# Minibinder mutations against a Flavobacterium nucleotidyltransferase family protein

The target is a nucleotidyltransferase family protein from Flavobacterium sp.

Target sequence: MIFDNKKIKENLIALCIKHNVKFLFAFGSVIRDDFDENNSDIDLIVDINIENPIEKGEHLMQFWSELEQLFHKKVDLLSSNSIKNPILKQEIENSKKLIYAA

Starting minibinder: NGVSLSTKKAAFRLLHKVYQQIKGTEEGKELLRLFFEELDKLLSNLEVDDEEFEEKMIELFDKIFPEFVDDAREAFANR

The predicted pose of the binder on its target:
């Protein structure tokens, strides 16, 4: 998995610290056998430990751009507080993988 | 809220695209701050569904970033 590469992992940890990330989860094809390195997007959910919605939004957008630079792939990034639908939340909980925790 | 994953992805992808285009100016940064504040109010409302979320997102783009309103309509149509 792309997240197990030592250099990628070290740089990812540094980005998570920079942006006050509490949790980062991967889901979708990136954690399954059907991930296509040439065409698949990386699906991520982030919990940024910032209360102010303006500051959180700025960190979310900057973190997103830096993740795409790190992975050299398109990333779909969602904030964890946007996932409140219980059916969708359950699907993600059943198939998500923890990538970083503060 | 009752907004689907594909609708949320479309909204966040568009916002990220807008962010990349306008973050280089102080005026653009201020408009983004206003947008983030209004987006937080919308995301905190648990009663909205996909159609209401799309409508309110398009209204928000028309208010703050009118040059991106056609992009917003396209993003939600293609999700």
């Amino acid at each position: 998995m792309i997240f197990d590469n030592k250099k990628i992992k070290e740089n990812l940890i540094a980005l998570c610290i920079k942006h006050n990330v509490k949790f980062l989860f991967a889901f979708g094809s990136v954690i399954r056998d059907d991930f296509d390195e040439n065409n698949s997007d990386i699906d991520l959910i982030v919990d940024i430990n910032i209360e102010n919605p303006i500051e959180k939004g700025e960190h979310l957008m900057q973190f997103w751009s830096e993740l795409e630079q790190l992975f050299h792939k398109k990333v779909d990034l969602l904030s964890s507080n946007s996932i409140k639908n219980p059916i969708l939340k359950q699907e993600i909980e059943n198939s998500k993988k923890l990538i970083y925790a503060a | 809220n009752g907004v689907s994953l594909s609708t949320k992805k479309a909204a966040f992808r568009l916002l990220h695209k807008v962010y990349q285009q306008i973050k280089g100016t102080e005026e653009g940064k201020e408009l983004l701050r206003l947008f983030f504040e209004e987006l937080d109010k919308l995301l905190s409302n648990l009663e909205v569904d996909d159609e209401e979320f799309e409508e309110k997102m398009i209204e928000l783009f028309d208010k703050i970033f009118p040059e991106f309103v056609d992009d917003a309509r396209e993003a939600f149509a293609n999700r």

All structures and binding effects here are computed predictions, not laboratory measurements.

Mutant 1. The binder takes isoleucine in place of Lys9 and leucine in place of Phe36. Lys9, on helix 1, forms a salt bridge with target Asp43; Phe36, on helix 2, lies against target Ile54, Gly57, Glu58 and Met61. The mutant is predicted to bind worse than the starting design. Ile9 only grazes the target and Leu36 keeps just Gly57. Losing the charge pair may be the cost, though neither mutation is tested alone.

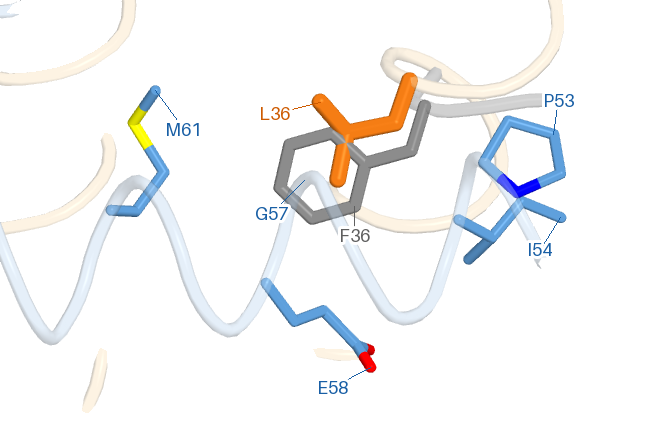
Leucine in place of Phe36 near target Ile54, Gly57 and Met61, with the old side chain gray, the new one orange and target residues blue. In every panel, a dashed line is a polar contact in that particular model; the text follows the consensus of the predictions, so the two can differ.

Mutant 2. Methionine goes in place of Leu5, which touches target Leu88 from helix 1, and tyrosine in place of Phe36. The pair is predicted to be tolerated, without gain, and the starting design is kept. Met5 also reaches target Phe27, Leu78 and Ile92, while Tyr36 holds only Gly57, so gains and losses may cancel.

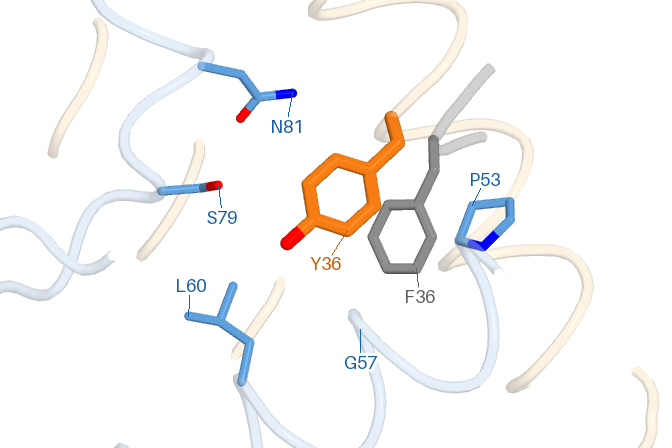
Tyrosine in place of Phe36 near target Gly57 and Leu60, with the old binder overlaid on the new pose.

Mutant 3. This has histidine in place of Asn1, which skims the target's Lys84 loop, and tyrosine in place of Leu15, which rests on target Met61. It is a poorer predicted binder than the starting design. His1 makes a backbone hydrogen bond to target Asn85, but Tyr15 hardly meets Met61, suggesting that the ring fits less well than leucine.

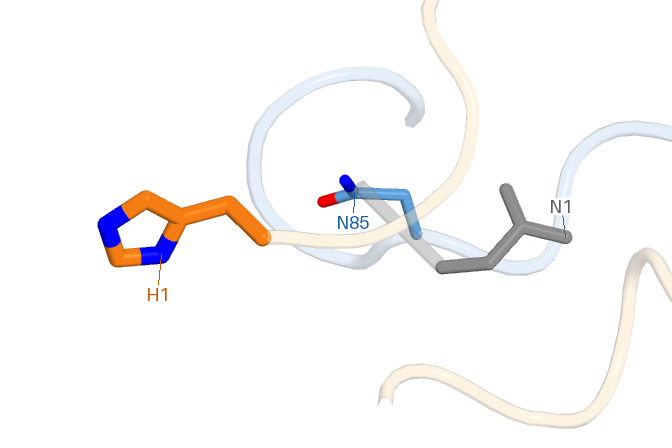
Histidine in place of Asn1 beside target Asn85, with the old binder overlaid on the new pose.

Mutant 4. Histidine in place of Arg13 comes with glutamine in place of Glu37. Arg13 lies on target Trp64 and forms a salt bridge with Asp76; Glu37 touches target Ile54. The mutant comes out behind in the prediction. His13 keeps both partners, but a hydrogen bond from a mostly neutral ring probably substitutes poorly for the salt bridge. Gln37 nearly loses Ile54.

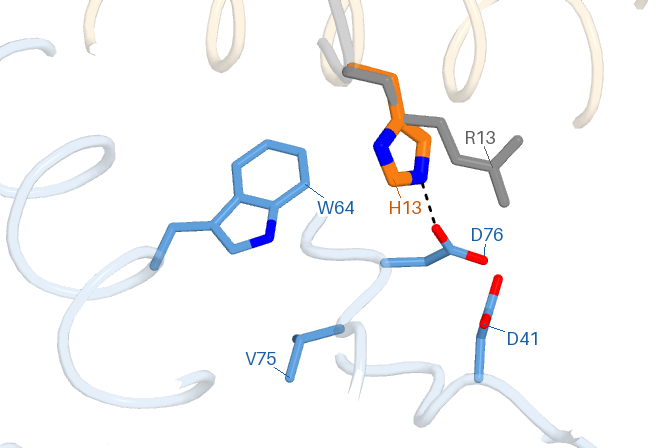
Histidine in place of Arg13, with target Trp64 and Asp76.

Mutant 5. Helix 2 receives alanine in place of Arg33, which touches target Ile54 and pairs with Glu58, and glutamine in place of Asp40, which meets target Pro53. The combination is predicted to be damaging. Ala33 keeps Ile54 but cannot form the salt bridge, and Gln40 only brushes target Asn81. Either loss could loosen this helix's hold.

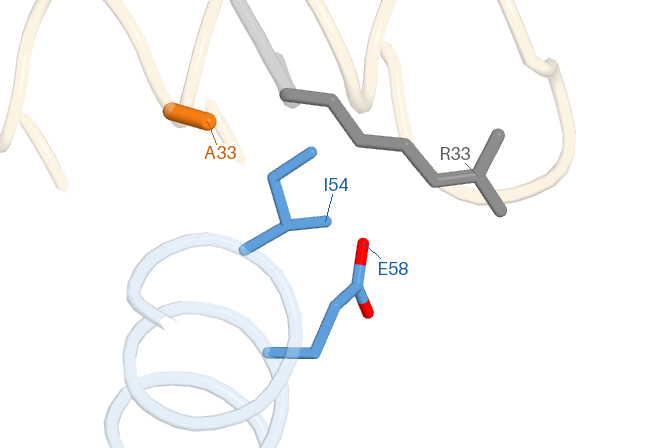
Alanine in place of Arg33, with target Ile54 and Glu58.

Mutant 6. The mutations are alanine in place of Leu5 and phenylalanine in place of Glu37, whose target partners are Leu88 and Ile54 respectively. The mutant is about level by the score, and the starting design stays. Both new residues keep those contacts, which suggests that neither position demands one particular side chain.

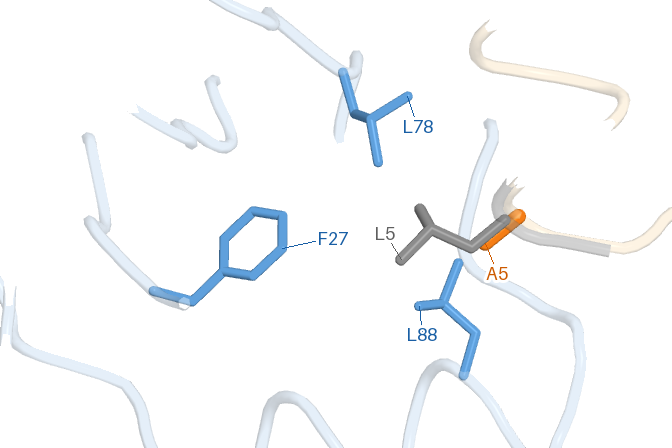
Alanine in place of Leu5, with target Phe27, Leu78 and Leu88.

Mutant 7. Phenylalanine in place of Leu5, by target Leu88, is paired with glutamate in place of Asp40, by target Pro53. This is a much poorer predicted binder. Phe5 reaches target Phe27, Leu78, Ile83, Leu88 and Ile92, and Glu40 trades Pro53 for a hydrogen bond to Asn81. These richer contacts do not explain the drop.

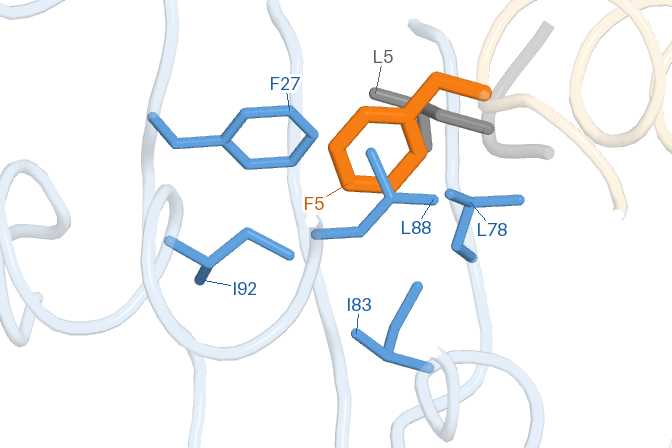
Phenylalanine in place of Leu5 among target Phe27, Leu78, Ile83, Leu88 and Ile92.

Mutant 8. Helix 1 takes isoleucine in place of Arg13, the partner of target Trp64 and Asp76, and phenylalanine in place of Tyr19, which lies on target Met61 and Gln62. The mutant is predicted to bind far worse, and the model cannot place it reliably. Isoleucine cannot pair with Asp76, a plausible cause, although the missing tyrosine hydroxyl may also matter.

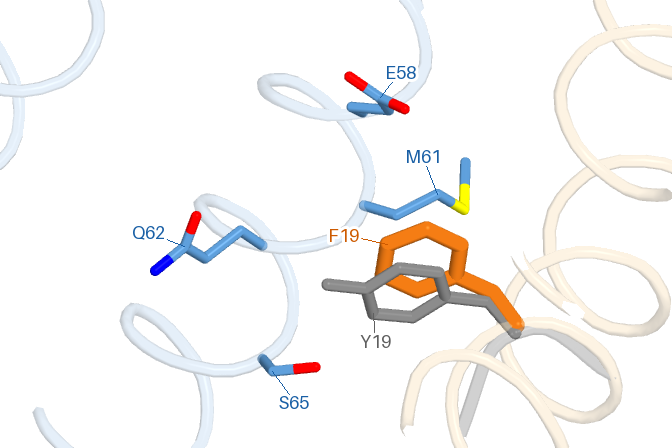
Phenylalanine in place of Tyr19 near target Met61 and Gln62, with the mutant overlaid on the earlier pose.

Mutant 9. Here glycine stands in place of Leu5, next to target Leu88, and arginine in place of Tyr19, next to target Met61 and Gln62. The mutant falls far behind in the prediction, with no dependable binding arrangement. Glycine may destabilize the start of helix 1, and arginine lacks the ring that covers Met61.

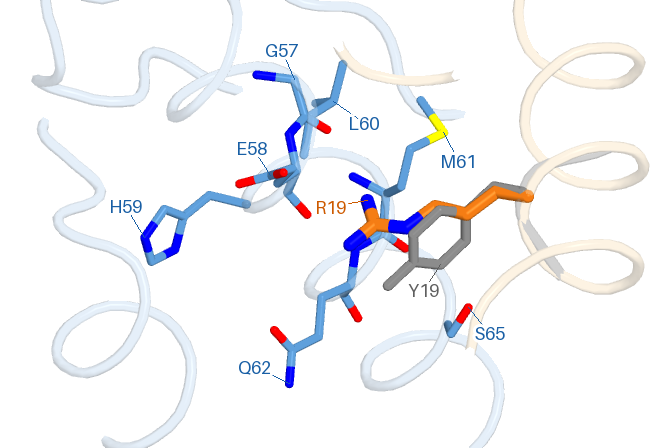
Arginine in place of Tyr19 near target Met61 and Gln62, with the mutant overlaid on the earlier pose.

Mutant 10. Valine goes in place of Phe12, which sits among target Leu60, Trp64, Leu78 and Ser82, and glutamine in place of Arg13, beside target Trp64 and Asp76. The pair is predicted to be severely damaging, and its placement is uncertain. Valine is probably too small for this largely hydrophobic patch, and glutamine has no charge to offer Asp76.

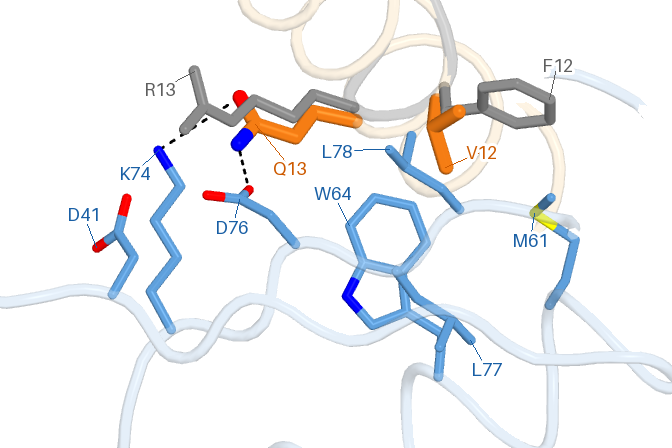
Valine in place of Phe12 and glutamine in place of Arg13, with target Trp64, Asp76 and Leu78.

Mutant 11. The binder takes leucine in place of Lys8, which touches target Ser82 and hydrogen bonds to its backbone, and leucine in place of Val48, a loop residue with no lasting target contact. The mutant is predicted to bind far better and becomes the best design so far. Leu8 lies against target Leu78 and Ser82, and binder Asn1 and Val3 gain backbone hydrogen bonds to target Asn85. Leucine probably suits this nonpolar surface better than a charged lysine, though Leu48, still without contact, could help indirectly.

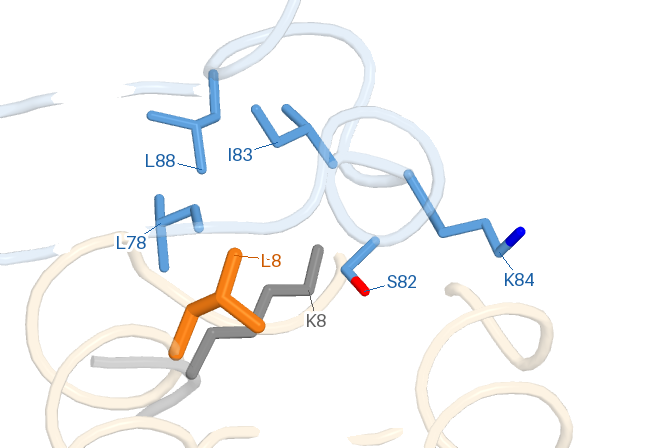
Leucine in place of Lys8, with target Leu78, Ser82 and Ile83.

Mutant 12. Mutant 11 receives glutamate in place of Phe36, which now touches target Leu60, and tyrosine in place of Leu43, which touches target Ser82 and Lys84. The pair is predicted to be tolerated but is not carried forward. Glu36 meets target Pro53 and Tyr43 keeps both partners, so the ring at 36 seems dispensable in this design.

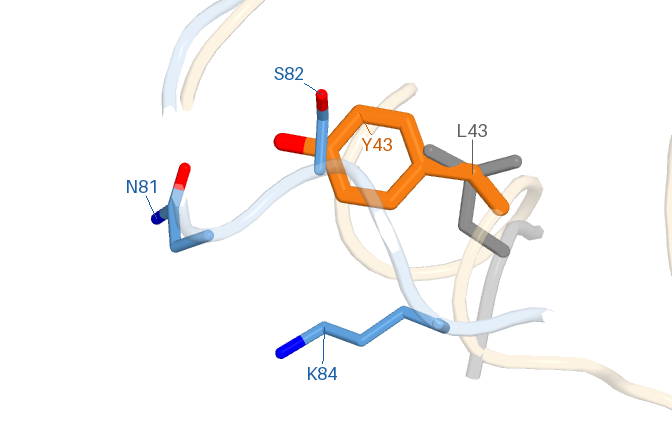
Tyrosine in place of Leu43, with target Asn81, Ser82 and Lys84.

Mutant 13. Glutamate in place of Tyr19, on target Met61, accompanies arginine in place of Lys29, on target Ile54. The mutant is inferior by the score to mutant 11. Both contacts persist, and Arg29 adds a salt bridge to target Glu58. A carboxylate may cover Met61 poorly, and binder Leu32 and Phe36 also lose contacts.

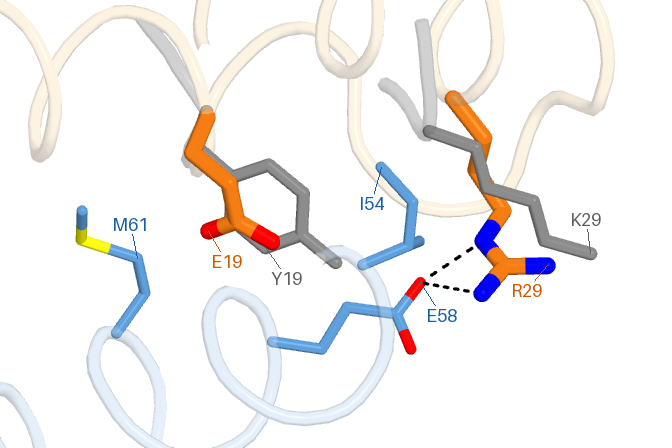
Arginine in place of Lys29 and glutamate in place of Tyr19, with target Ile54, Glu58 and Met61.

Mutant 14. This has methionine in place of Leu32, which meets target Gly57 and Glu58, and valine in place of Leu43, which meets target Ser82 and Lys84. It is predicted to bind worse than the best design so far. Met32 makes no stable contact and Val43 keeps only Ser82. Valine may be too short to span what leucine and tyrosine both reach.

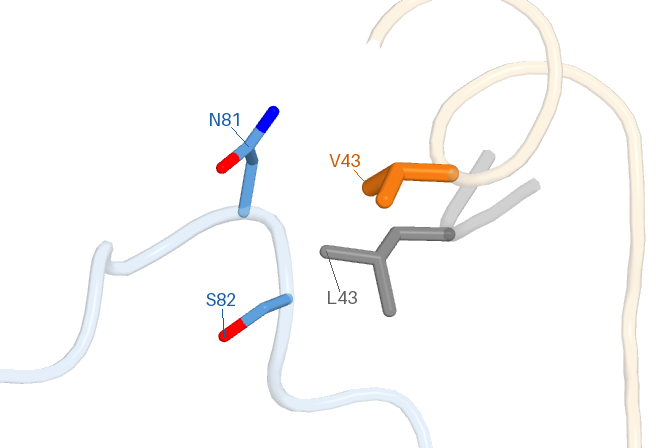
Valine in place of Leu43 near target Asn81 and Ser82, with the old binder overlaid on the new pose.

Mutant 15. Methionine goes in place of Phe12, here against target Trp64, Leu78, Ser79 and Ser82, and proline in place of Arg13, the partner of target Trp64 and Asp76. The mutant comes out far behind in the prediction. Met12 keeps only Trp64 and Leu78, and binder Leu8 and Leu15 lose contacts. Proline removes the salt bridge and probably distorts helix 1.

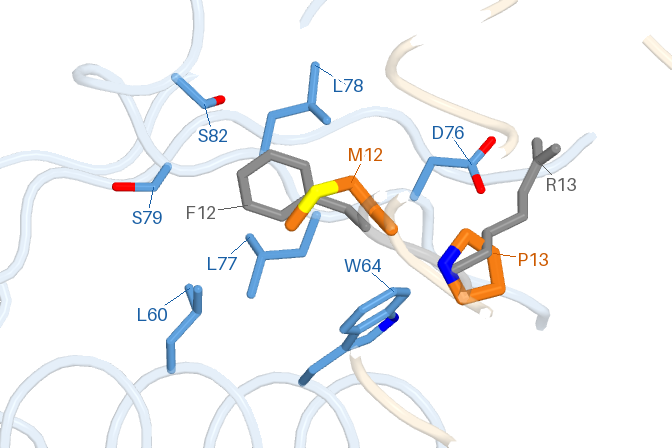
Methionine in place of Phe12 and proline in place of Arg13, with target Trp64, Asp76 and Leu78.

Mutant 16. The binder takes valine in place of Lys29, on target Ile54, and tyrosine in place of Leu46, a loop residue on target Lys84 and Pro86. It is a poorer predicted binder than mutant 11. Val29 only grazes target Glu58 and Tyr46 has no consistent partner, so lost packing at either site may be responsible.

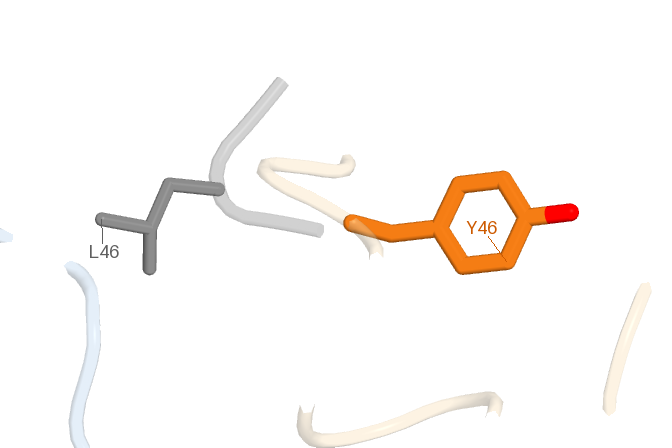
Tyrosine in place of Leu46, with no target residue close enough to draw.

Mutant 17. Mutant 11 receives valine in place of Ile22 and lysine in place of Glu30, neither of which touches the target consistently. The pair is predicted to be advantageous and is kept. The new residues also lack steady contacts, but binder Arg33 regains its salt bridge to target Glu58, and Leu8 shifts from target Leu78 to Ile83. The benefit is presumably indirect, perhaps from helix packing or a more positive charge near Glu58.

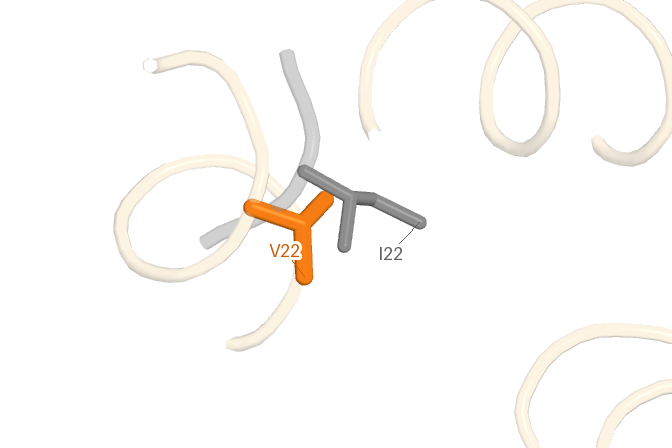
Valine in place of Ile22, with no target residue close enough to draw.

Mutant 17 is the best design overall, carrying Leu8, Val22, Lys30 and Leu48. It is predicted to bind far better than the starting design, with a confidently modelled interface.

Final sequence: NGVSLSTLKAAFRLLHKVYQQVKGTEEGKKLLRLFFEELDKLLSNLELDDEEFEEKMIELFDKIFPEFVDDAREAFANR

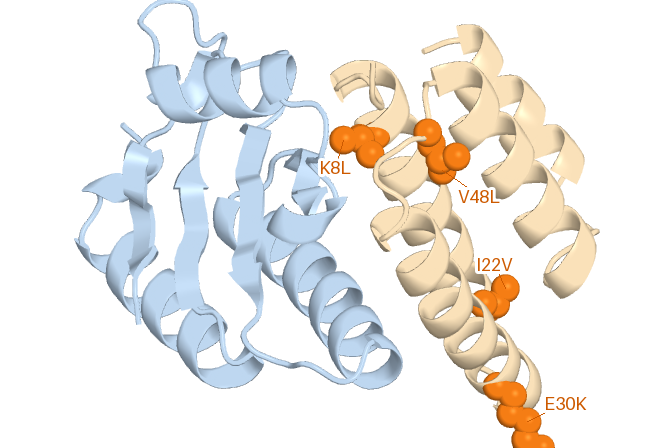
The final complex, with the target pale blue, the binder pale orange and side chains that differ from the start as orange spheres.

The predictions favor a binder whose first helix covers the target's nonpolar surface: leucine at 8 against Ser82 and Ile83, phenylalanine at 12 against Leu60, Trp64 and Leu78, and Leu15, His16 and Tyr19 along Met61. They also favor positive side chains facing the target's acids, with Lys9 at Asp43, Arg13 at Asp76 and Arg33 at Glu58. Binder positions 43 and 46 appear to need enough reach or fit to meet the target's Ser82 to Lys84 stretch, which leucine supplies. Positions 5, 36 and 37 accept some variety.

The predictions disfavor replacing binder Phe12, Arg13, Tyr19, Lys29 or Asp40, putting glycine or proline in helix 1, and adding bulk just to gain contacts. Because the mutations come in pairs, each single-position preference remains an inference.